Nanobody variants against a putative helix-turn-helix regulatory protein from Gammaproteobacteria

Target sequence: MSLNSQDWHRADIRVALEKRGTNLRTLSVKAGLAADTLRNALIRPWPKGEKIIAQAIGVEPAVIWPSRYSKQ

Starting nanobody, numbered sequentially along the chain: QVQLVETGGGLVQAGGSLRLSCVASGGISSIISVGWFRQAPGKERDFVAGILIRDGNTYYQDSVKGRFTISRDNAKNTVYLQMNSLKPEDTAVYYCKAYYRRLGSGGGVVPVWGRGTLVTVSS

This is the structural model for those sequences.
Amino acid sequence: MSLNSQDWHRADIRVALEKRGTNLRTLSVKAGLAADTLRNALIRPWPKGEKIIAQAIGVEPAVIWPSRYSKQ
Amino acid sequence: QVQLVETGGGLVQAGGSLRLSCVASGGISSIISVGWFRQAPGKERDFVAGILIRDGNTYYQDSVKGRFTISRDNAKNTVYLQMNSLKPEDTAVYYCKAYYRRLGSGGGVVPVWGRGTLVTVSS
Repeated sequence: MSLNSQDWHRADIRVALEKRGTNLRTLSVKAGLAADTLRNALIRPWPKGEKIIAQAIGVEPAVIWPSRYSKQ
Repeated sequence: QVQLVETGGGLVQAGGSLRLSCVASGGISSIISVGWFRQAPGKERDFVAGILIRDGNTYYQDSVKGRFTISRDNAKNTVYLQMNSLKPEDTAVYYCKAYYRRLGSGGGVVPVWGRGTLVTVSS
């Protein structure tokens, strides 16, 4: 049961990727992006990058970034 | 591979309740998360609620918070969406989606969708 809707800390995102055997650099290259470009999704809203990261972890982007996917 | 089947949809009056079920089969021990989505006519498929299977942590879209509850029964390999205080704007086809880890060498995390179940809320 979730008690808050805070965005994941970027350290937790990186750890989650590491537990899946990957990282932002590897995912960037696989997506045809310049190396480590996906780190920009940690800094600011970027739906394409968010989807790539979230799928690699195995959750919806709204789980990682509730603040970016809030609907009224 | 994992397969999902939704049940529990139907016609209900505003203010009523429904419970949707998402039954998983196949390689279910590899499921990481399950989410519910809905698609109203002419709209995009929107996230409604999600649950992390291992931790039990739940997440909700603001518009359903307090009215909908996502839960799991691991013994039945089923995730539920309890929908209370239904409104006409909740009318949609509801889909469950799972992320699971493909077993074996080189396996990654992949999504799978259910077929959907229609919920109609009349005013």

All structures and effects on binding described here were computed, and none was measured.

Round 1. Binding with S33L, N57D and V109M was predicted to worsen sharply. In the starting binder, Ser33 of CDR1 hydrogen-bonded to the backbone of target Gly58, Val109 of CDR3 rested against target Ala56, and Asn57 of CDR2 made no lasting contact. The variant could not be placed reliably on the target. Leucine lacks a hydroxyl and methionine is longer than valine, so either may have disturbed a close fit. The starting design remained the parent sequence.

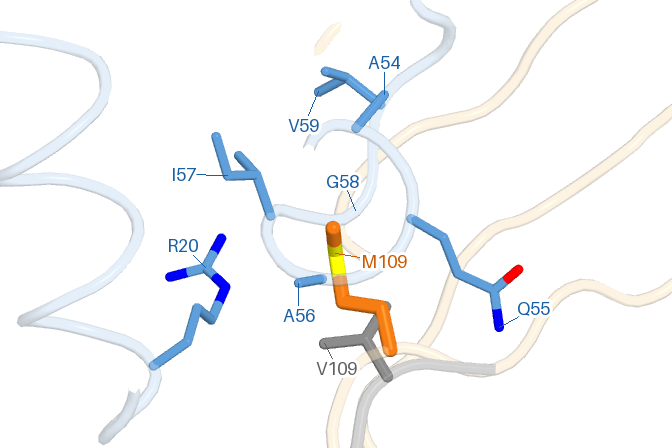
V109M overlaid on the parent pose near target Gln55, Ala56 and Ile57, with the old side chain gray, the new one orange and target residues blue. Throughout, dashed lines are the polar contacts of just the one model drawn; only those that persist from model to model count as bonds in the text.

Round 2. The I32L, Y59H variant was predicted to keep its affinity. Ile32 of CDR1 had touched target Arg20 and Gly58, whereas leucine touched only Arg20. In CDR2, histidine preserved the packing of Tyr59 against target Val63. Retaining a hydrophobic side chain and a ring, respectively, apparently sufficed, but neither replacement was carried forward.

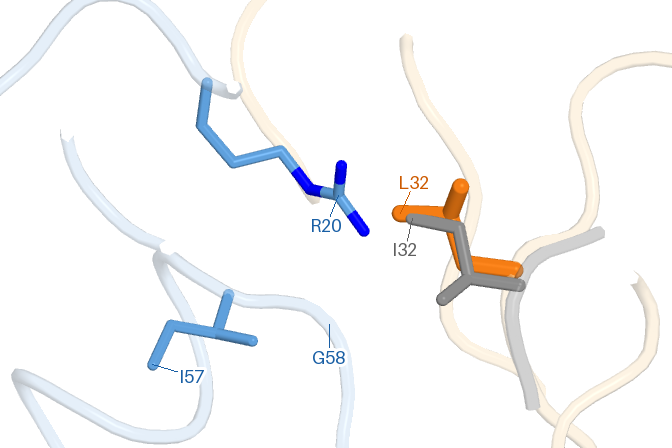
I32L beside target Arg20, Ile57 and Gly58.

Round 3. Compared with the parent sequence, the binder carrying R101K and V109Y showed a large predicted loss of affinity. Arg101 of CDR3 had lain against target Arg20 and hydrogen-bonded to its backbone, despite their like charges. No dependable binding mode emerged, and the variant was dropped. Lysine kept the charge with fewer hydrogen-bond donors, while tyrosine may have been too bulky for the valine's place against target Ala56.

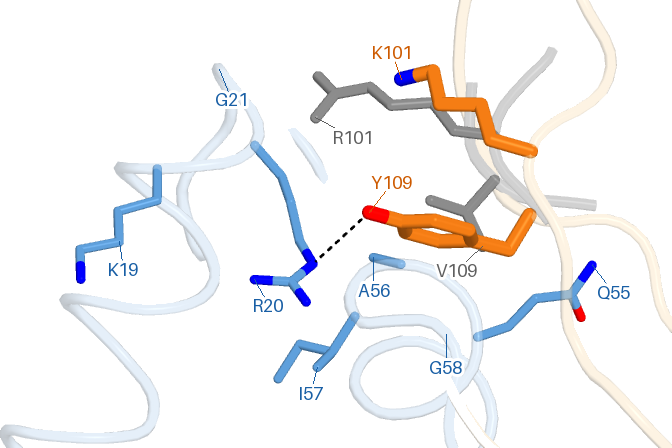
V109Y and R101K with target Arg20, Gln55 and Ala56.

Round 4. With S33Y and R101Y in place, predicted binding was much weaker than for the parent sequence, which was retained. The complex was too uncertain for contacts to be assigned. Both original residues had hydrogen-bonded to the target backbone, at Gly58 and Arg20 respectively. Tyrosine holds its hydroxyl much farther out than serine does and would be a poor mimic at binder position 33, although the two effects were not separated.

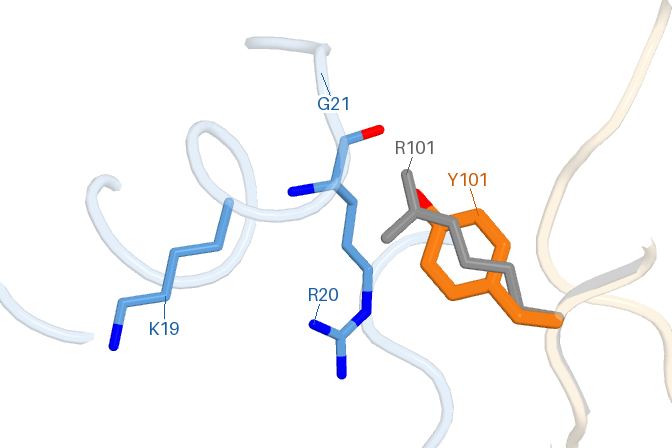
R101Y overlaid on the parent pose near target Lys19, Arg20 and Gly21.

Round 5. Modelled binding with S33D, K97R and P111S worsened greatly, and the variant, lacking a convincing pose, was discarded. In CDR3, Lys97 had formed a salt bridge with target Glu60, and Pro111 had grazed target Gln55. Arginine preserves the positive charge but changes its reach and shape. Aspartate at position 33 cannot ordinarily donate a hydrogen bond, and may also have brought an unwelcome negative charge near target Glu60.

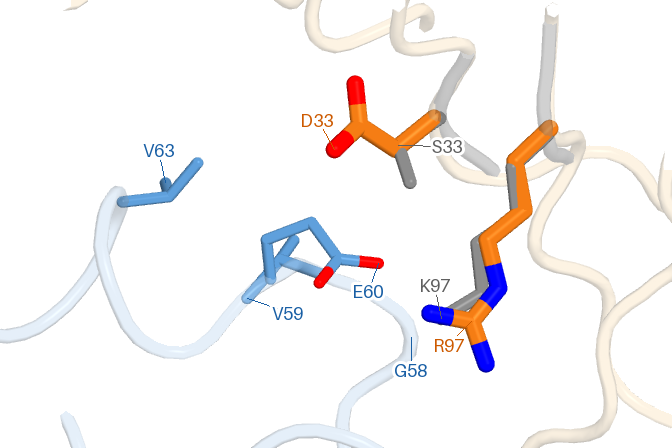
S33D and K97R overlaid on the parent pose near target Gly58, Val59 and Glu60.

Round 6. The I32S, T58Y variant was predicted to lose much of its affinity and was not kept. Its position on the target was unresolved. Thr58 of CDR2 had no persistent contact, whereas Ile32 had packed against target Arg20 and Gly58. Since leucine had been tolerated there, the loss of nonpolar bulk was a plausible cause, though the added tyrosine could have contributed.

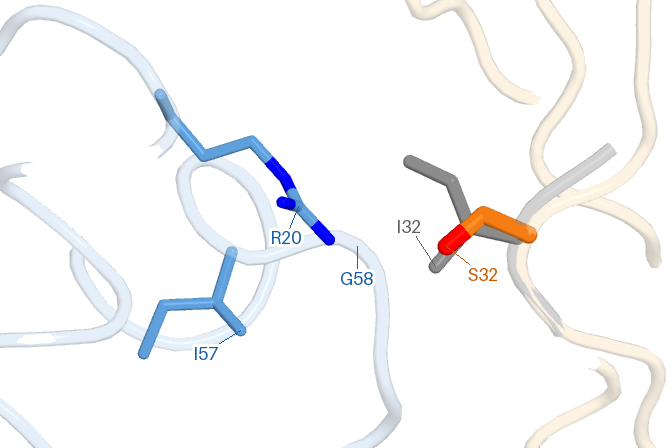
I32S overlaid on the parent pose near target Arg20, Ile57 and Gly58.

Round 7. Relative to the parent sequence, the binder carrying Y59H and K97R showed a steep fall in computed affinity, with no reliable pose, and was set aside. Histidine had maintained the contact with target Val63 in round 2, so suspicion fell on K97R. The salt bridge to target Glu60 may depend on the geometry of lysine as well as its charge.

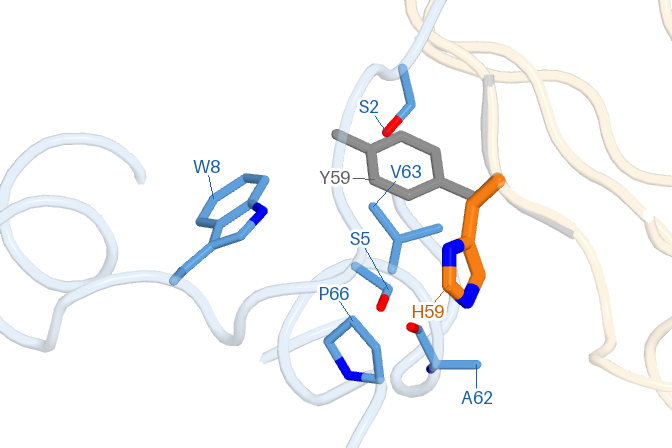
Y59H overlaid on the parent pose near target Trp8, Ala62 and Val63.

Round 8. With R101P and L103P in CDR3, binding was predicted to be stronger than for the parent sequence. Neither proline made a steady contact, nor had Leu103. The hydrogen bond and packing between Arg101 and target Arg20 disappeared, along with the close approach of their positive charges. Relief of that repulsion or stiffening of the loop may have helped. The arginine was evidently dispensable, suggesting that the accompanying replacements mattered in rounds 3 and 4. This variant became the parent sequence.

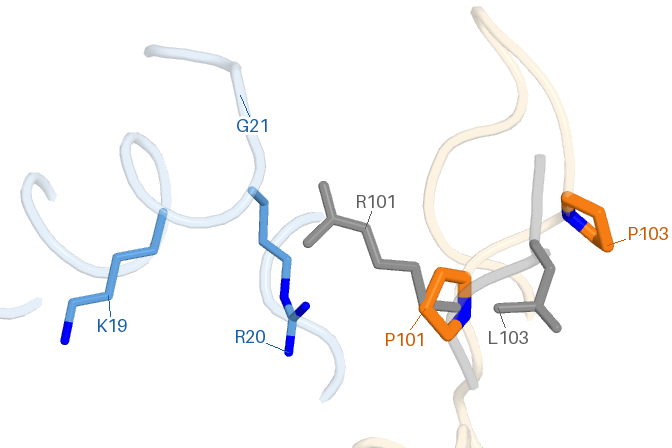
R101P and L103P with target Lys19, Arg20 and Gly21.

Round 9. Binding with S33G and V110Q was expected to worsen markedly, and neither replacement was retained. No trustworthy complex was obtained. Val110 of CDR3 had only brushed target Gln55, while Ser33 still bonded to the backbone of target Gly58. Glycine cannot crowd the interface, so any harm at position 33 more likely came from the missing hydroxyl or added flexibility.

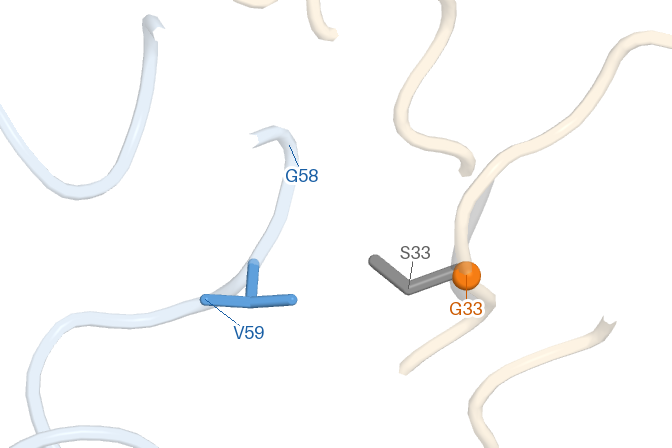
S33G overlaid on the parent pose near target Gly58 and Val59.

Round 10. The I32T, T58L, Y99Q variant suffered a large predicted loss of affinity, had no well-defined pose and was dropped. Tyr99 of CDR3 had lain across target Gln55, Gly58, Val59 and Glu60 and hydrogen-bonded to Glu60. Glutamine can form hydrogen bonds but offers no comparable flat surface. Threonine also made binder position 32 smaller and more polar, so the cause was not isolated. Binder Thr58 had made only glancing contact with target Met1 and Asn4.

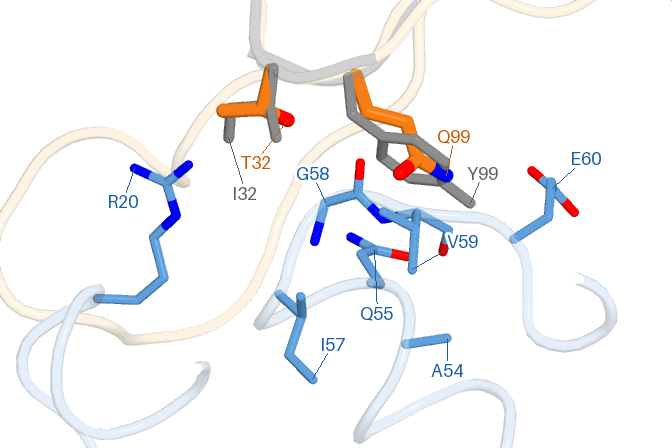
Y99Q and I32T overlaid on the parent pose near target Arg20, Gln55, Gly58, Val59 and Glu60.

Round 11. In comparison to the parent sequence, the binder carrying I32Q and Y59H showed far lower predicted affinity and was not pursued. It could not be positioned with confidence. Tyr59 had by then been touching target Asn4 as well as Val63. The same histidine had been tolerated alongside I32L, albeit in an earlier parent, which suggested that polar glutamine was ill-suited to packing against target Arg20 and Gly58.

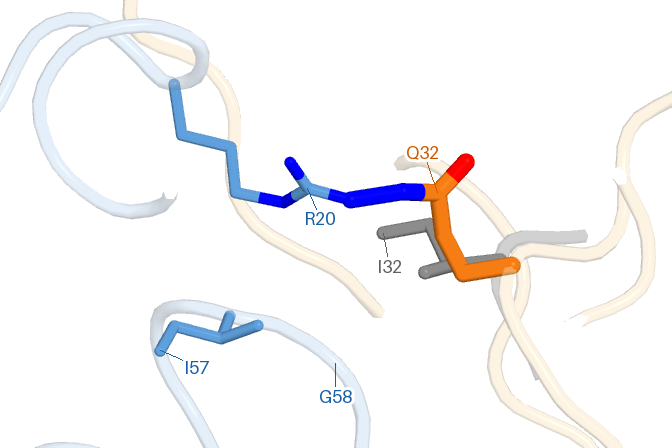
I32Q beside target Arg20, Ile57 and Gly58.

Round 12. With R54E, Y59R and K97D in place, modelled binding was far weaker than for the parent sequence, which again stood. The pose was indeterminate. Lys97 had both packed against and paired with target Glu60, and aspartate would turn that attraction into repulsion, the likeliest explanation. Arginine also replaced the ring next to target Asn4 and Val63, while Arg54 of CDR2 had no stable contact to lose.

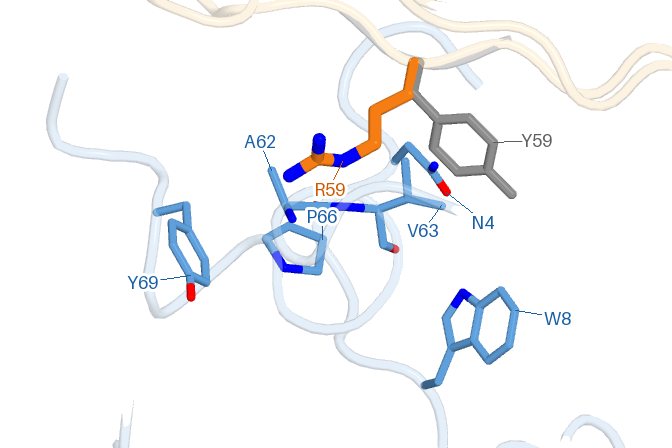
Y59R overlaid on the parent pose near target Asn4, Trp8 and Val63.

Round 13. Binding with S33L and R54E was predicted to deteriorate severely, leaving no credible pose, and the pair was discarded. As binder Arg54 did not engage the target, the simpler inference was that leucine removed the hydrogen bond to target Gly58 and added bulk where there was little room.

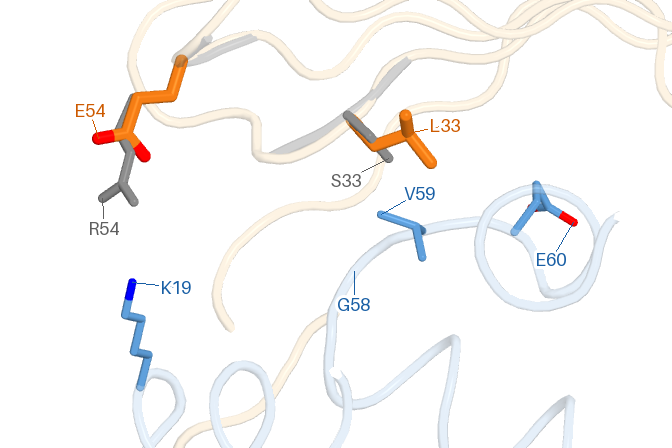
S33L and R54E overlaid on the parent pose near target Lys19, Gly58, Val59 and Glu60.

Round 14. The L52I, G108T variant was predicted to gain affinity. Leu52 of CDR2 had only skimmed target Val59 in the parent sequence, whereas isoleucine packed against it. Branching nearer the backbone may have suited this hydrophobic patch. Position 108 in CDR3 made no lasting contact before or after, although threonine could have restrained the loop, so the credit could not be apportioned. Both replacements were carried forward.

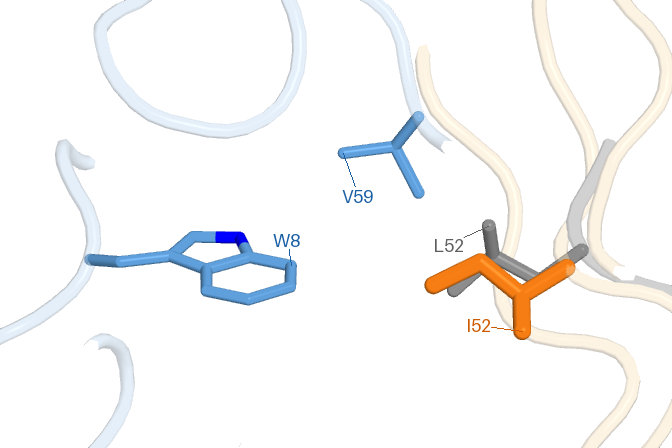
L52I beside target Trp8 and Val59.

Round 15. Against the parent sequence, the binder carrying Y59S and P101D showed essentially no change in computed affinity and was not adopted. Serine kept the contact with target Val63 but lost that with Asn4, so a ring appeared unnecessary at binder position 59. Aspartate, like the proline before it, only grazed target Arg20 and formed no salt bridge despite its opposite charge.

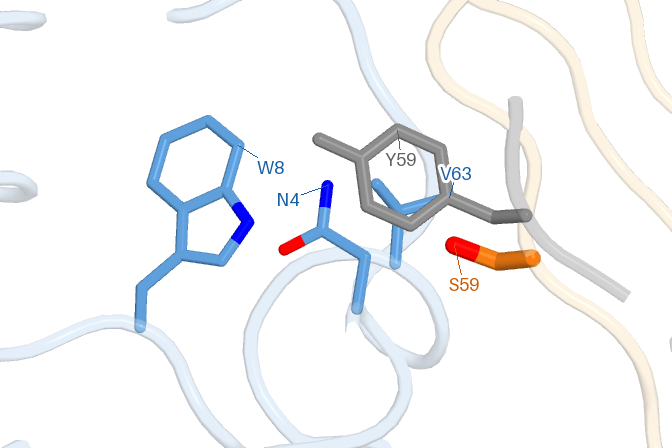
Y59S beside target Asn4, Trp8 and Val63.

Round 16. With R54E, D55N and P111S in place, predicted binding was stronger than for the parent sequence, and all three were kept. Binder positions 54 and 55 in CDR2 remained without steady contacts, and Ser111 touched target Gln55 as lightly as proline had. Lys97 lost its packing against target Glu60 but retained the salt bridge. These contacts did not explain the gain. The result did suggest that R54E and P111S had not driven the losses in rounds 5, 12 and 13.

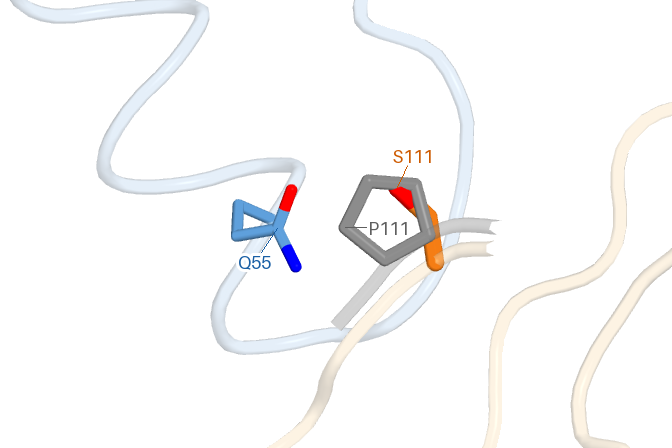
P111S beside target Gln55.

The round 16 variant was the best design overall, combining L52I, R54E, D55N, R101P, L103P, G108T and P111S. It had a confidently modelled interface and was predicted to bind far better than the starting nanobody.

Final sequence: QVQLVETGGGLVQAGGSLRLSCVASGGISSIISVGWFRQAPGKERDFVAGIIIENGNTYYQDSVKGRFTISRDNAKNTVYLQMNSLKPEDTAVYYCKAYYPRPGSGGTVVSVWGRGTLVTVSS

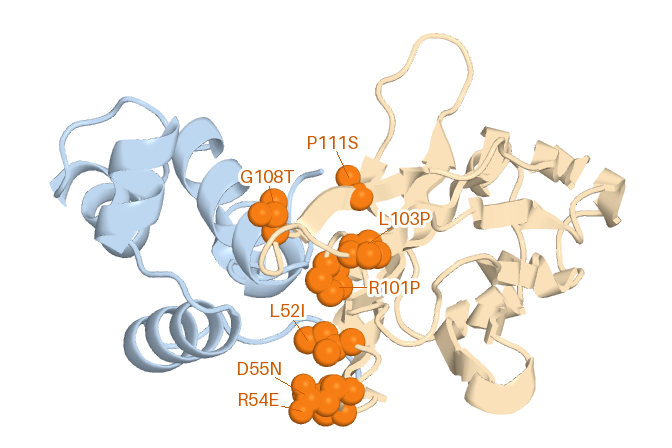
The final complex, with the target pale blue, the binder pale orange and side chains that differ from the start as orange spheres.

The predictions favored a binder centered on the target's Gly58–Val59–Glu60 loop. Target Glu60 was met by a salt bridge from Lys97, a hydrogen bond and aromatic packing from Tyr99, and packing from framework Phe37 and Phe47. Target Gly58 appeared to need a small hydrogen-bonding side chain at binder position 33 and a hydrophobic one, isoleucine or leucine, at 32. Binder Ile52 supplied a branched hydrophobic contact with target Val59 and, in the final model, Trp8. At the margins, binder Val109 packed against target Ala56 and made a backbone hydrogen bond to Gln55, while framework Gln61 bonded to the backbone of target Tyr69. Binder position 59, facing target Val63, accepted tyrosine, histidine or serine.

The predictions argued against replacing Ser33, Lys97 (even with arginine) or Tyr99, making position 32 polar, or enlarging Val109, although each was tested only alongside other replacements. A positive charge facing target Arg20 was unnecessary. Overall, the predictions favored preserving the polar contacts to target Gly58 and Glu60 while refining the adjacent packing and the loop positions with little direct contact.